Designing a nanobody against the RelE toxin of Sphingomonas

This site on the Sphingomonas addiction module toxin RelE is a mostly helical surface where leucine, valine and isoleucine lie among arginines and acidic residues. A binder has to cover the greasy parts while compensating any charges it shields from water. Calculation, not experiment, supplies every structure and every judgment of binding below.

Target sequence: MSRIDWTVPALEDLRAIDRWLHKNATPDVAVSIITRIRARARFLEDFPHGGRPHRDGLRILRVIGTSYLIRYRIVADAVQVLRVHHEREDWFVEP

Starting nanobody: EVQLVESGGGVVQPGGSLRLSCVASRILRSDSFFAWYRQTPGNQRDWLATILGSILITYADSVKGRFTVSRDNAKNTVYLQMNSLRPEDTALYYCRDLDTGYWGQGTLVTVSS

Predicted starting complex, target first:
């Protein structure tokens, strides 16, 4: 069972997503999306290789039922969540 | 099961301050996810602020700079510090445990001259 470590950029991504959804959708949608992202990251505690391989030793995990992706890597006994982004906005995200 | 109790509401003059408390019946984790809402009669609940652990805090534009959310895990409590209160802040204030979906019963805040 791996520890989940959220990097500062990943936490800022959650904040930006939450803020954007509250402004451009509804509070209920924002709560739902953030909750699903957090639940999907916890899935990696038991299944750290659950995401697909990506360049430079990174991995990508889709947040089921949403258009959001979790970019992460495995370091020793931890899963390090690097970024969380919408699938149409991934061209701005750098590790 | 999981219960939330808000307190700290009361009557305050415009420009005043109040601190609301939301005590959870469960032990708060470092990643616990809570939000504050308020509701006036005949209206839907308005989102005010979200707190994800001690790490991420987001505010509605209407309260940013005046309200501050915080938590004390040793006391299983989430706080809402409300400063520079205005008559339009008069409402029933709720906390919500976003991990369980449960709401508190609410605490009334009245801002009047």
């Amino acid at each position: 069972m791996s520890r989940i470590d959220w990097t500062v950029p990943a936490l800022e991504d959650l904040r930006a997503i939450d803020r954007w959804l509250h402004k451009n959708a509804t509070p209920d949608v924002a709560v739902s999306i953030i909750t699903r992202i957090r639940a999907r990251a916890r899935f990696l505690e038991d299944f750290p290789h659950g995401g697909r391989p990506h360049r430079d030793g990174l991995r990508i995990l889709r947040v089921i039922g949403t258009s959001y992706l979790i970019r992460y890597r495995i370091v020793a006994d931890a899963v390090q969540v690097l970024r969380v982004h919408h699938e149409r906005e991934d061209w701005f995200v750098e590790p | 099961e999981v219960q939330l109790v808000e307190s700290g509401g009361g009557v305050v003059q415009p420009g005043g301050s109040l601190r609301l408390s939301c005590v959870a019946s469960r032990i708060l984790r470092s990643d616990s996810f809570f939000a504050w809402y308020r509701q006036t009669p005949g209206n839907q609940r308005d989102w005010l602020a979200t707190i994800l652990g001690s790490i991420l805090i987001t505010y509605a534009d209407s309260v940013k700079g005046r309200f501050t959310v915080s938590r004390d895990n040793a006391k299983n409590t989430v706080y809402l510090q409300m400063n520079s209160l205005r008559p339009e802040d008069t409402a029933l204030y709720y906390c919500r445990d976003l991990d369980t979906g449960y709401w508190g019963q609410g605490t009334l805040v009245t801002v009047s001259s």

Numbering is sequential along each chain, with no antibody scheme applied. Edits are always to the nanobody, and each variant is compared with the template, the best design up to that point.

1. Asp31Glu+Leu56Gln. Asp31 in CDR1 forms salt bridges with the target's Arg38 and Arg42 and a backbone hydrogen bond to Arg38. Leu56 in CDR2 lies against the target's Leu11, Leu14 and Arg15. The predicted verdict is a large loss, and no reliable pose emerges. A polar amide may suit the leucine patch poorly, or the longer acid may misplace its charge; the pair cannot be separated.

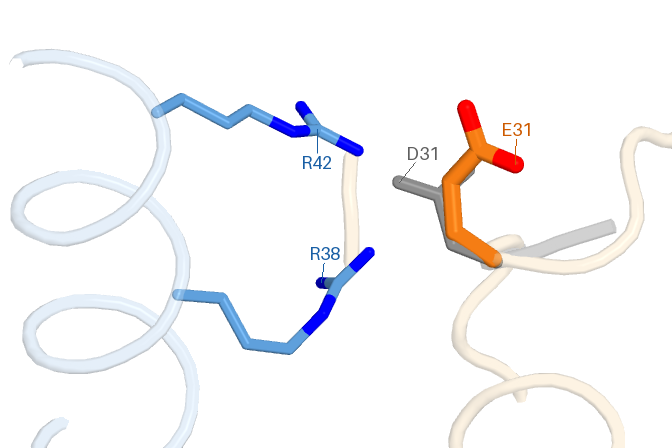
Asp31Glu, laid onto the template's pose, near Arg38 and Arg42, with the old side chain gray, the new one orange and target residues blue. Here and below, any dashes link polar atoms that lie close in one sampled model; the text counts only contacts that most of the models share.

2. Leu98Arg. Leu98 in CDR3 rests on the target's Val31. The flag on predicted affinity points sharply down, and the complex cannot be placed with confidence. Setting a charge against a nonpolar side chain, on a helix already rich in arginine, is the likely cost.

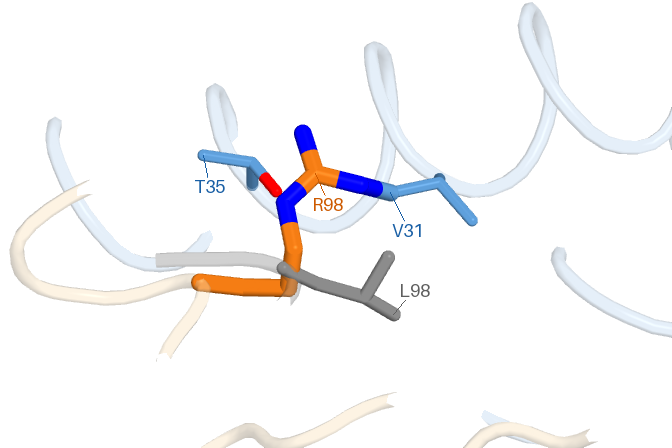
Leu98Arg beside the target's Val31 and Thr35.

3. Leu52Thr. Leu52 in CDR2 leans on the target's Arg38. In a word, predicted binding is worse, and by a wide margin. The model finds no dependable pose. Threonine is shorter, more polar and branched near the backbone, so it probably cannot fill leucine's space.

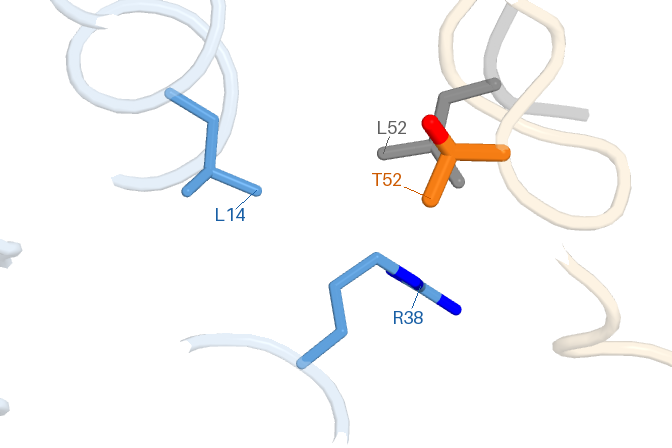
Leu52Thr with the target's Leu14 and Arg38.

4. Thr50Met+Arg96Gly. Thr50 in CDR2 only grazes the target's Asp18 and His22, as Arg96 in CDR3 grazes its Asp28. Set against the template, the variant is computed to be inferior. Met50 meets Asp18, Gly96 makes no lasting contact, and the pose moves. Asp99 gains a salt bridge to the target's Arg42, but Leu56 leaves Leu14 and Leu98 leaves Val31. The lost nonpolar contacts may outweigh the new ion pair.

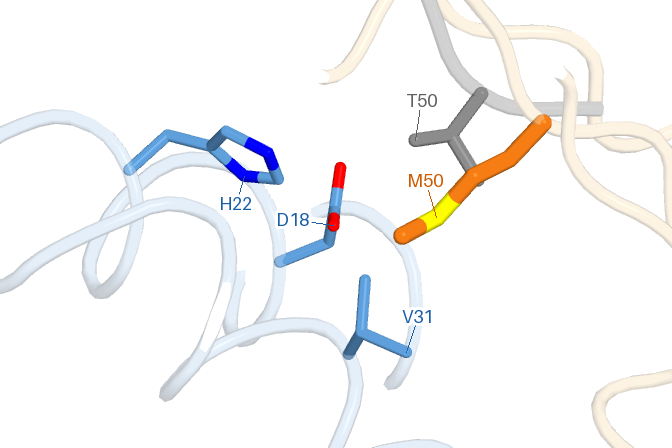
Thr50Met among the target's Asp18, His22 and Val31.

5. Leu56Ile+Thr58Val. Leu56 covers the target's Leu11, Leu14 and Arg15, while Thr58, also in CDR2, hydrogen-bonds to its Asp18 and touches Arg19. The comparison goes down as worse for predicted binding. Ile56 no longer reaches Leu14, and Val58 keeps Arg19 but loses the hydrogen bond. The salt bridge to Arg42 passes from the nanobody's Asp31 to Asp99. Leaving Asp18 without its hydroxyl partner is a plausible cost, though either edit could be responsible.

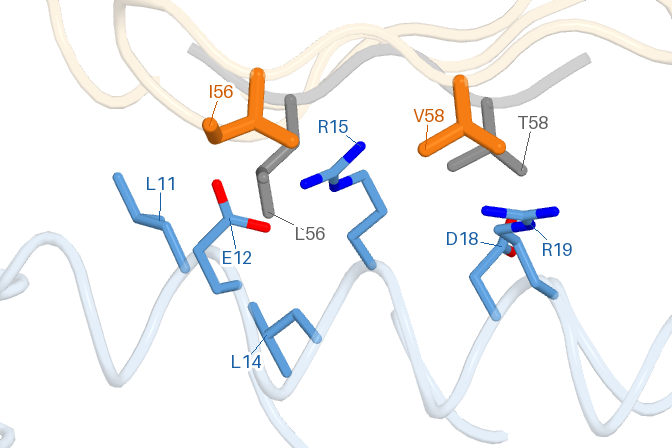
Leu56Ile+Thr58Val facing the target's Leu11, Leu14, Arg15, Asp18 and Arg19.

6. Arg29Asn+Leu98Phe. Arg29 in CDR1 sits near the like charge of the target's Arg42, and Leu98 contacts its Val31. Together the edits have a neutral influence on predicted binding. Asn29 just brushes Arg42, and Phe98 still covers Val31. Asp31 trades its Arg38 salt bridge for packing, while Ile55 and Leu56 pick up the target's Trp6 and Asp18, respectively. Position 98 seems to accept another nonpolar side chain.

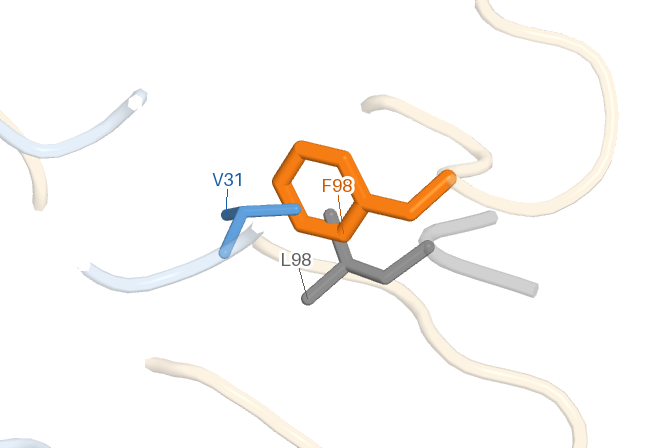
Leu98Phe next to the target's Val31.

7. Ile55Trp+Ile57Leu. In CDR2, Ile55 touches the target's Leu11, and Ile57 skims its Arg15. The predicted verdict is a gain, and this variant becomes the template. Trp55 keeps Leu11 and adds a backbone hydrogen bond to Arg15, while Leu57 has no persistent contact. Phe33 gains the target's Thr35, and Leu56 exchanges Leu14 for Asp18. A broad indole should suit this nonpolar patch, although Leu57 could help indirectly by shaping the loop.

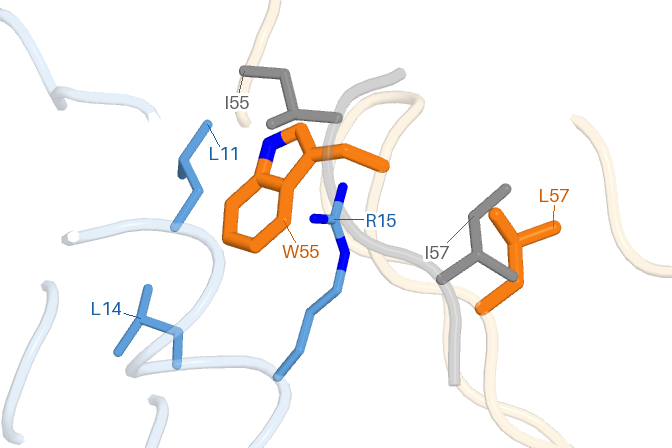
Ile55Trp+Ile57Leu near the target's Leu11, Leu14 and Arg15.

8. Arg29Trp. In the new template, Arg29 lies against the target's Arg42 despite their like charges and forms a salt bridge with its Glu45. The flag on predicted affinity stays flat. Trp29 finds no stable partner, so perhaps the lost attraction and the relieved repulsion roughly cancel.

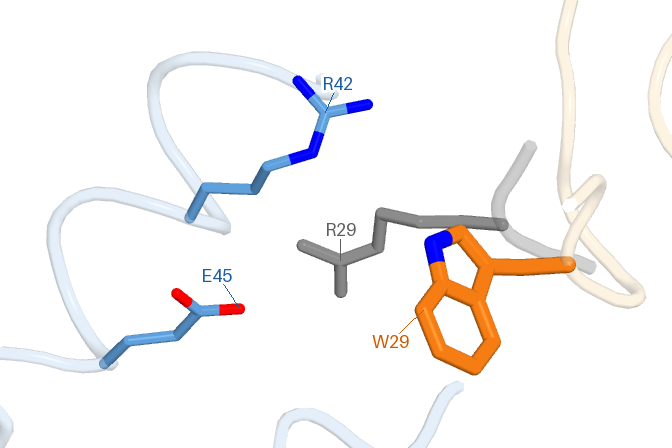
Arg29Trp with the target's Arg42 and Glu45.

9. Arg29Glu. This reverses the charge that sits by the target's Arg42 and pairs with its Glu45. The word for the predicted effect is neutral. Glu29 settles on neither residue. With such different side chains tolerated, position 29 appears to contribute little.

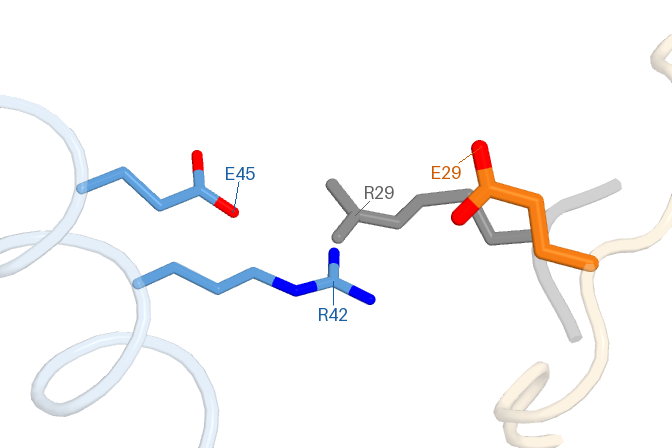
Arg29Glu with the target's Arg42 and Glu45.

10. Leu52Ile+Asp99Ser. Leu52 contacts the target's Arg38, and Asp99 in CDR3 now forms salt bridges with both Arg38 and Arg42. Against the template, modelled binding is far inferior, and no trustworthy pose results. Serine gives up the charge, while isoleucine shares the early branching of the threonine tried at 52. Either could explain the loss.

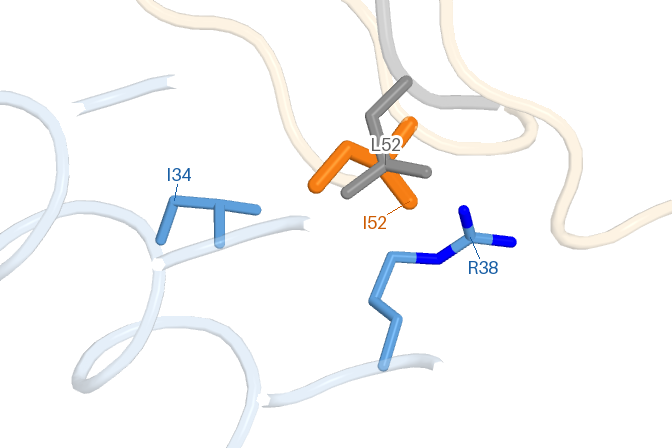
Leu52Ile beside the target's Ile34 and Arg38.

11. Ser32Ala+Leu98Pro. Ser32 in CDR1 makes only glancing contact with the target's Arg38, and Leu98 sits on its Val31. This one goes down as better for predicted binding, and both edits enter the template. Ala32 has no regular contact, and Pro98 retains Val31. The contacts do not explain the gain. Proline may stiffen CDR3 while keeping it nonpolar, but neither edit is tested alone.

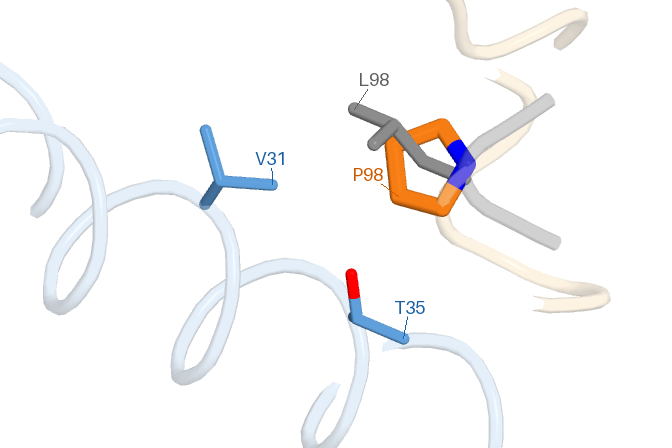
Leu98Pro by the target's Val31 and Thr35.

12. Asp31Tyr+Asp99Glu. Asp31 holds the target's Arg38 through a backbone hydrogen bond and a salt bridge, and Asp99 pairs with Arg38 and Arg42. The edits strongly disfavor binding in the prediction. Tyr31 keeps only the backbone bond, whereas Glu99 preserves both salt bridges and lies along Arg38. Those bridges are evidently not enough; the tyrosine's bulk and missing charge, or strain in the longer acid, may be to blame.

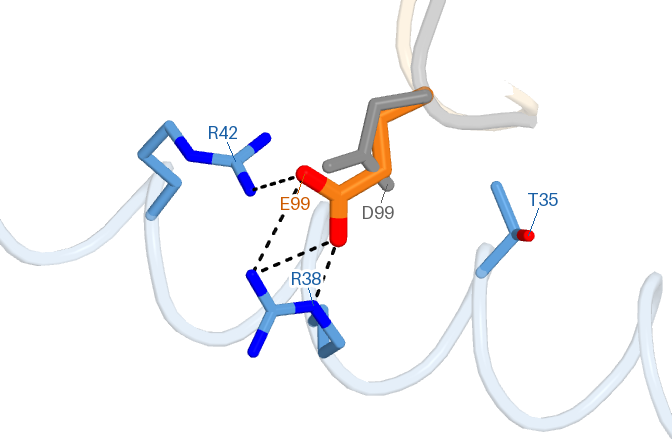
Asp99Glu with the target's Thr35, Arg38 and Arg42.

13. Asp99Lys. Asp99 is the counterion for the target's Arg38 and Arg42. The predicted verdict is a heavy loss. Lys99 has no settled contact, and the nanobody repositions. Asp31 loses its Arg38 bridge and Phe33 leaves Thr35 and Arg38, while new contacts form with the target's Asp18, Arg19 and Pro27. This single edit suggests that the arginines repel a positive charge here.

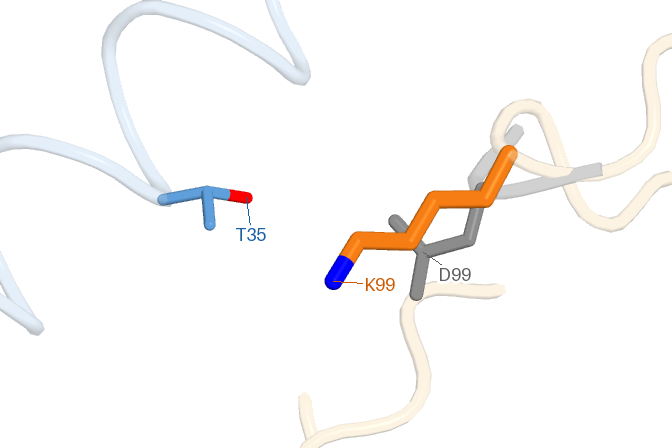
Asp99Lys near the target's Thr35, with the template laid onto the variant's pose.

14. Leu52Phe+Pro98Gly. Leu52 abuts the target's Arg38, and Pro98 its Val31. The flag on predicted affinity drops steeply. Phe52 reaches Leu11 and Leu14 as well as Arg38, and Gly98 swaps Val31 for a backbone hydrogen bond to Thr35. The pose shifts, giving Thr50 a hydrogen bond to the target's Asp18 but costing Trp55 its bond to Arg15. The larger ring may wedge the nanobody out of place, or glycine may loosen CDR3.

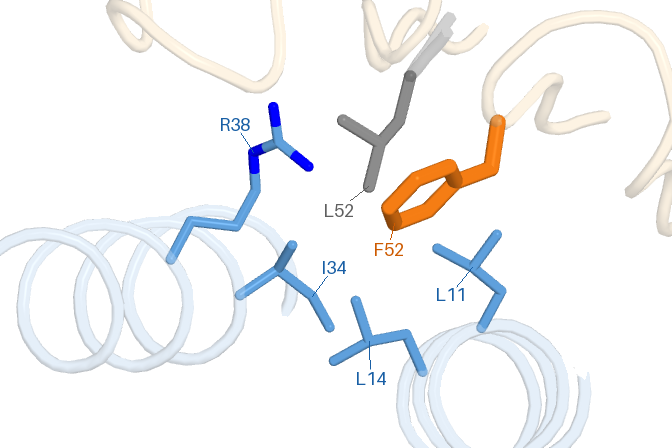
Leu52Phe among the target's Leu11, Leu14, Ile34 and Arg38.

15. Phe33Val+Leu52Lys. Phe33 in CDR1 spans the target's Ile34, Thr35 and Arg38, and Leu52 also meets Arg38. In short, predicted binding is much worse, with no credible pose. Lysine would bring a positive charge up to Arg38, and valine may be too short to cover Ile34, but their effects are confounded.

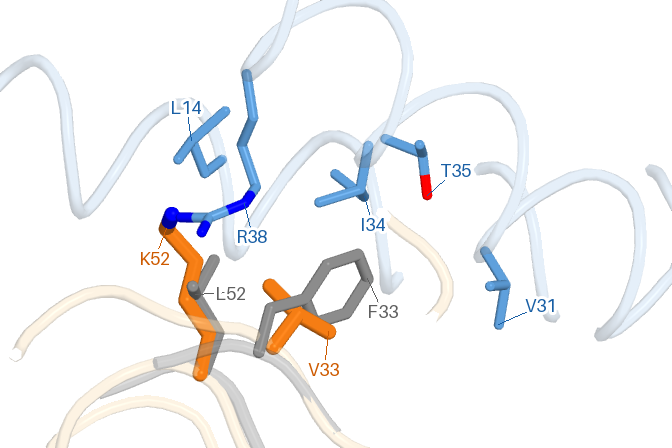
Phe33Val+Leu52Lys, laid onto the template's pose, near the target's Leu14, Val31, Ile34, Thr35 and Arg38.

16. Phe33Leu. The ring across the target's Ile34, Thr35 and Arg38 is the only thing replaced. Set against the template, the variant is computed to be superior, and it takes over that role. Leu33 contacts just Ile34. Trp55 gains the target's Trp6, Asp31 exchanges its Arg38 salt bridge for packing, and Leu52 slips off Arg38. The smaller side chain probably lets the neighboring loops seat better, even though it touches less itself.

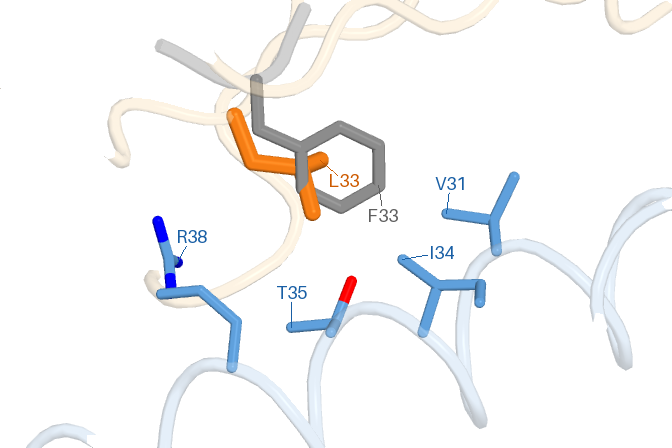
Phe33Leu with the target's Val31, Ile34, Thr35 and Arg38.

17. Asp31His+Leu52Met. Asp31 lies against the target's Arg38, bonds to it through the backbone and pairs with Arg42. Leu52 only skirts the target's Leu14, Ile34 and Arg38. The comparison goes down as equivalent in predicted binding, so the template stands. His31 keeps the backbone bond and reaches Trp6, and Met52 meets Leu11 and Leu14. Arg29 loses its Glu45 bridge, and Trp55 leaves Trp6. New packing may offset these losses, and the charge at 31 appears dispensable in this setting.

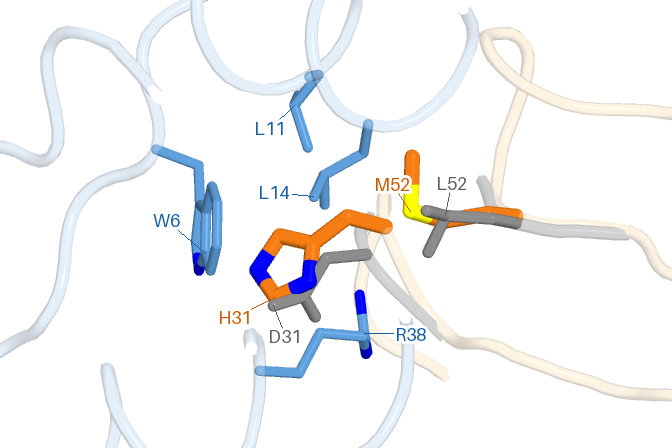
Asp31His+Leu52Met near the target's Trp6, Leu11, Leu14 and Arg38, with the template laid onto the variant's pose.

The best design overall is variant 16, carrying Ser32Ala+Phe33Leu+Ile55Trp+Ile57Leu+Leu98Pro. Its modelled interface is confident, and it is predicted to bind far better than the starting nanobody.

Final sequence: EVQLVESGGGVVQPGGSLRLSCVASRILRSDALFAWYRQTPGNQRDWLATILGSWLLTYADSVKGRFTVSRDNAKNTVYLQMNSLRPEDTALYYCRDPDTGYWGQGTLVTVSS

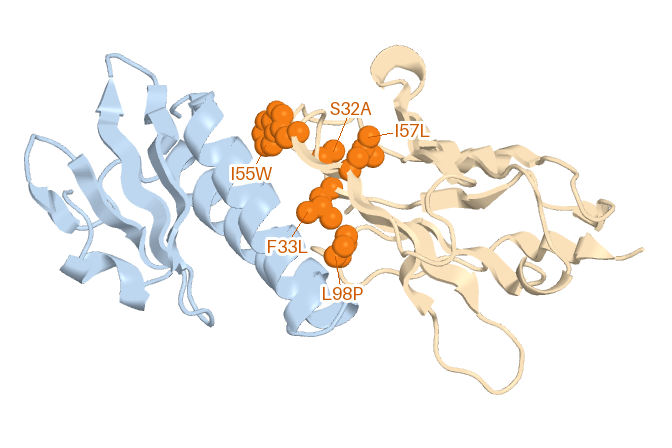
The final complex, with the target pale blue, the nanobody pale orange and side chains that differ from the start as orange spheres.

The predictions favor a binder that answers the target's Arg38 and Arg42 with Asp99 and, less strictly, Asp31, whose backbone bonds to Arg38. Around these they favor well-fitted nonpolar side chains: Leu33 on Ile34, Pro98 on Val31 and Thr35, Trp55 on Trp6 and Leu11, and Leu56 against Arg15, Asp18 and Ile34. Thr58 supplies a hydrogen bond to Asp18, and framework Trp47, never varied, covers His22 and Pro27. Position 52 seems to need leucine or perhaps methionine, while position 29 is permissive.

The clearest things to avoid are a positive charge at 98 or 99 and threonine at 52. Other branched, aromatic or charged replacements at 52, and glycine at 98, are suspect on the evidence of paired edits only. Throughout, the predictions reward the fit of the whole interface more than extra contacts by any one side chain.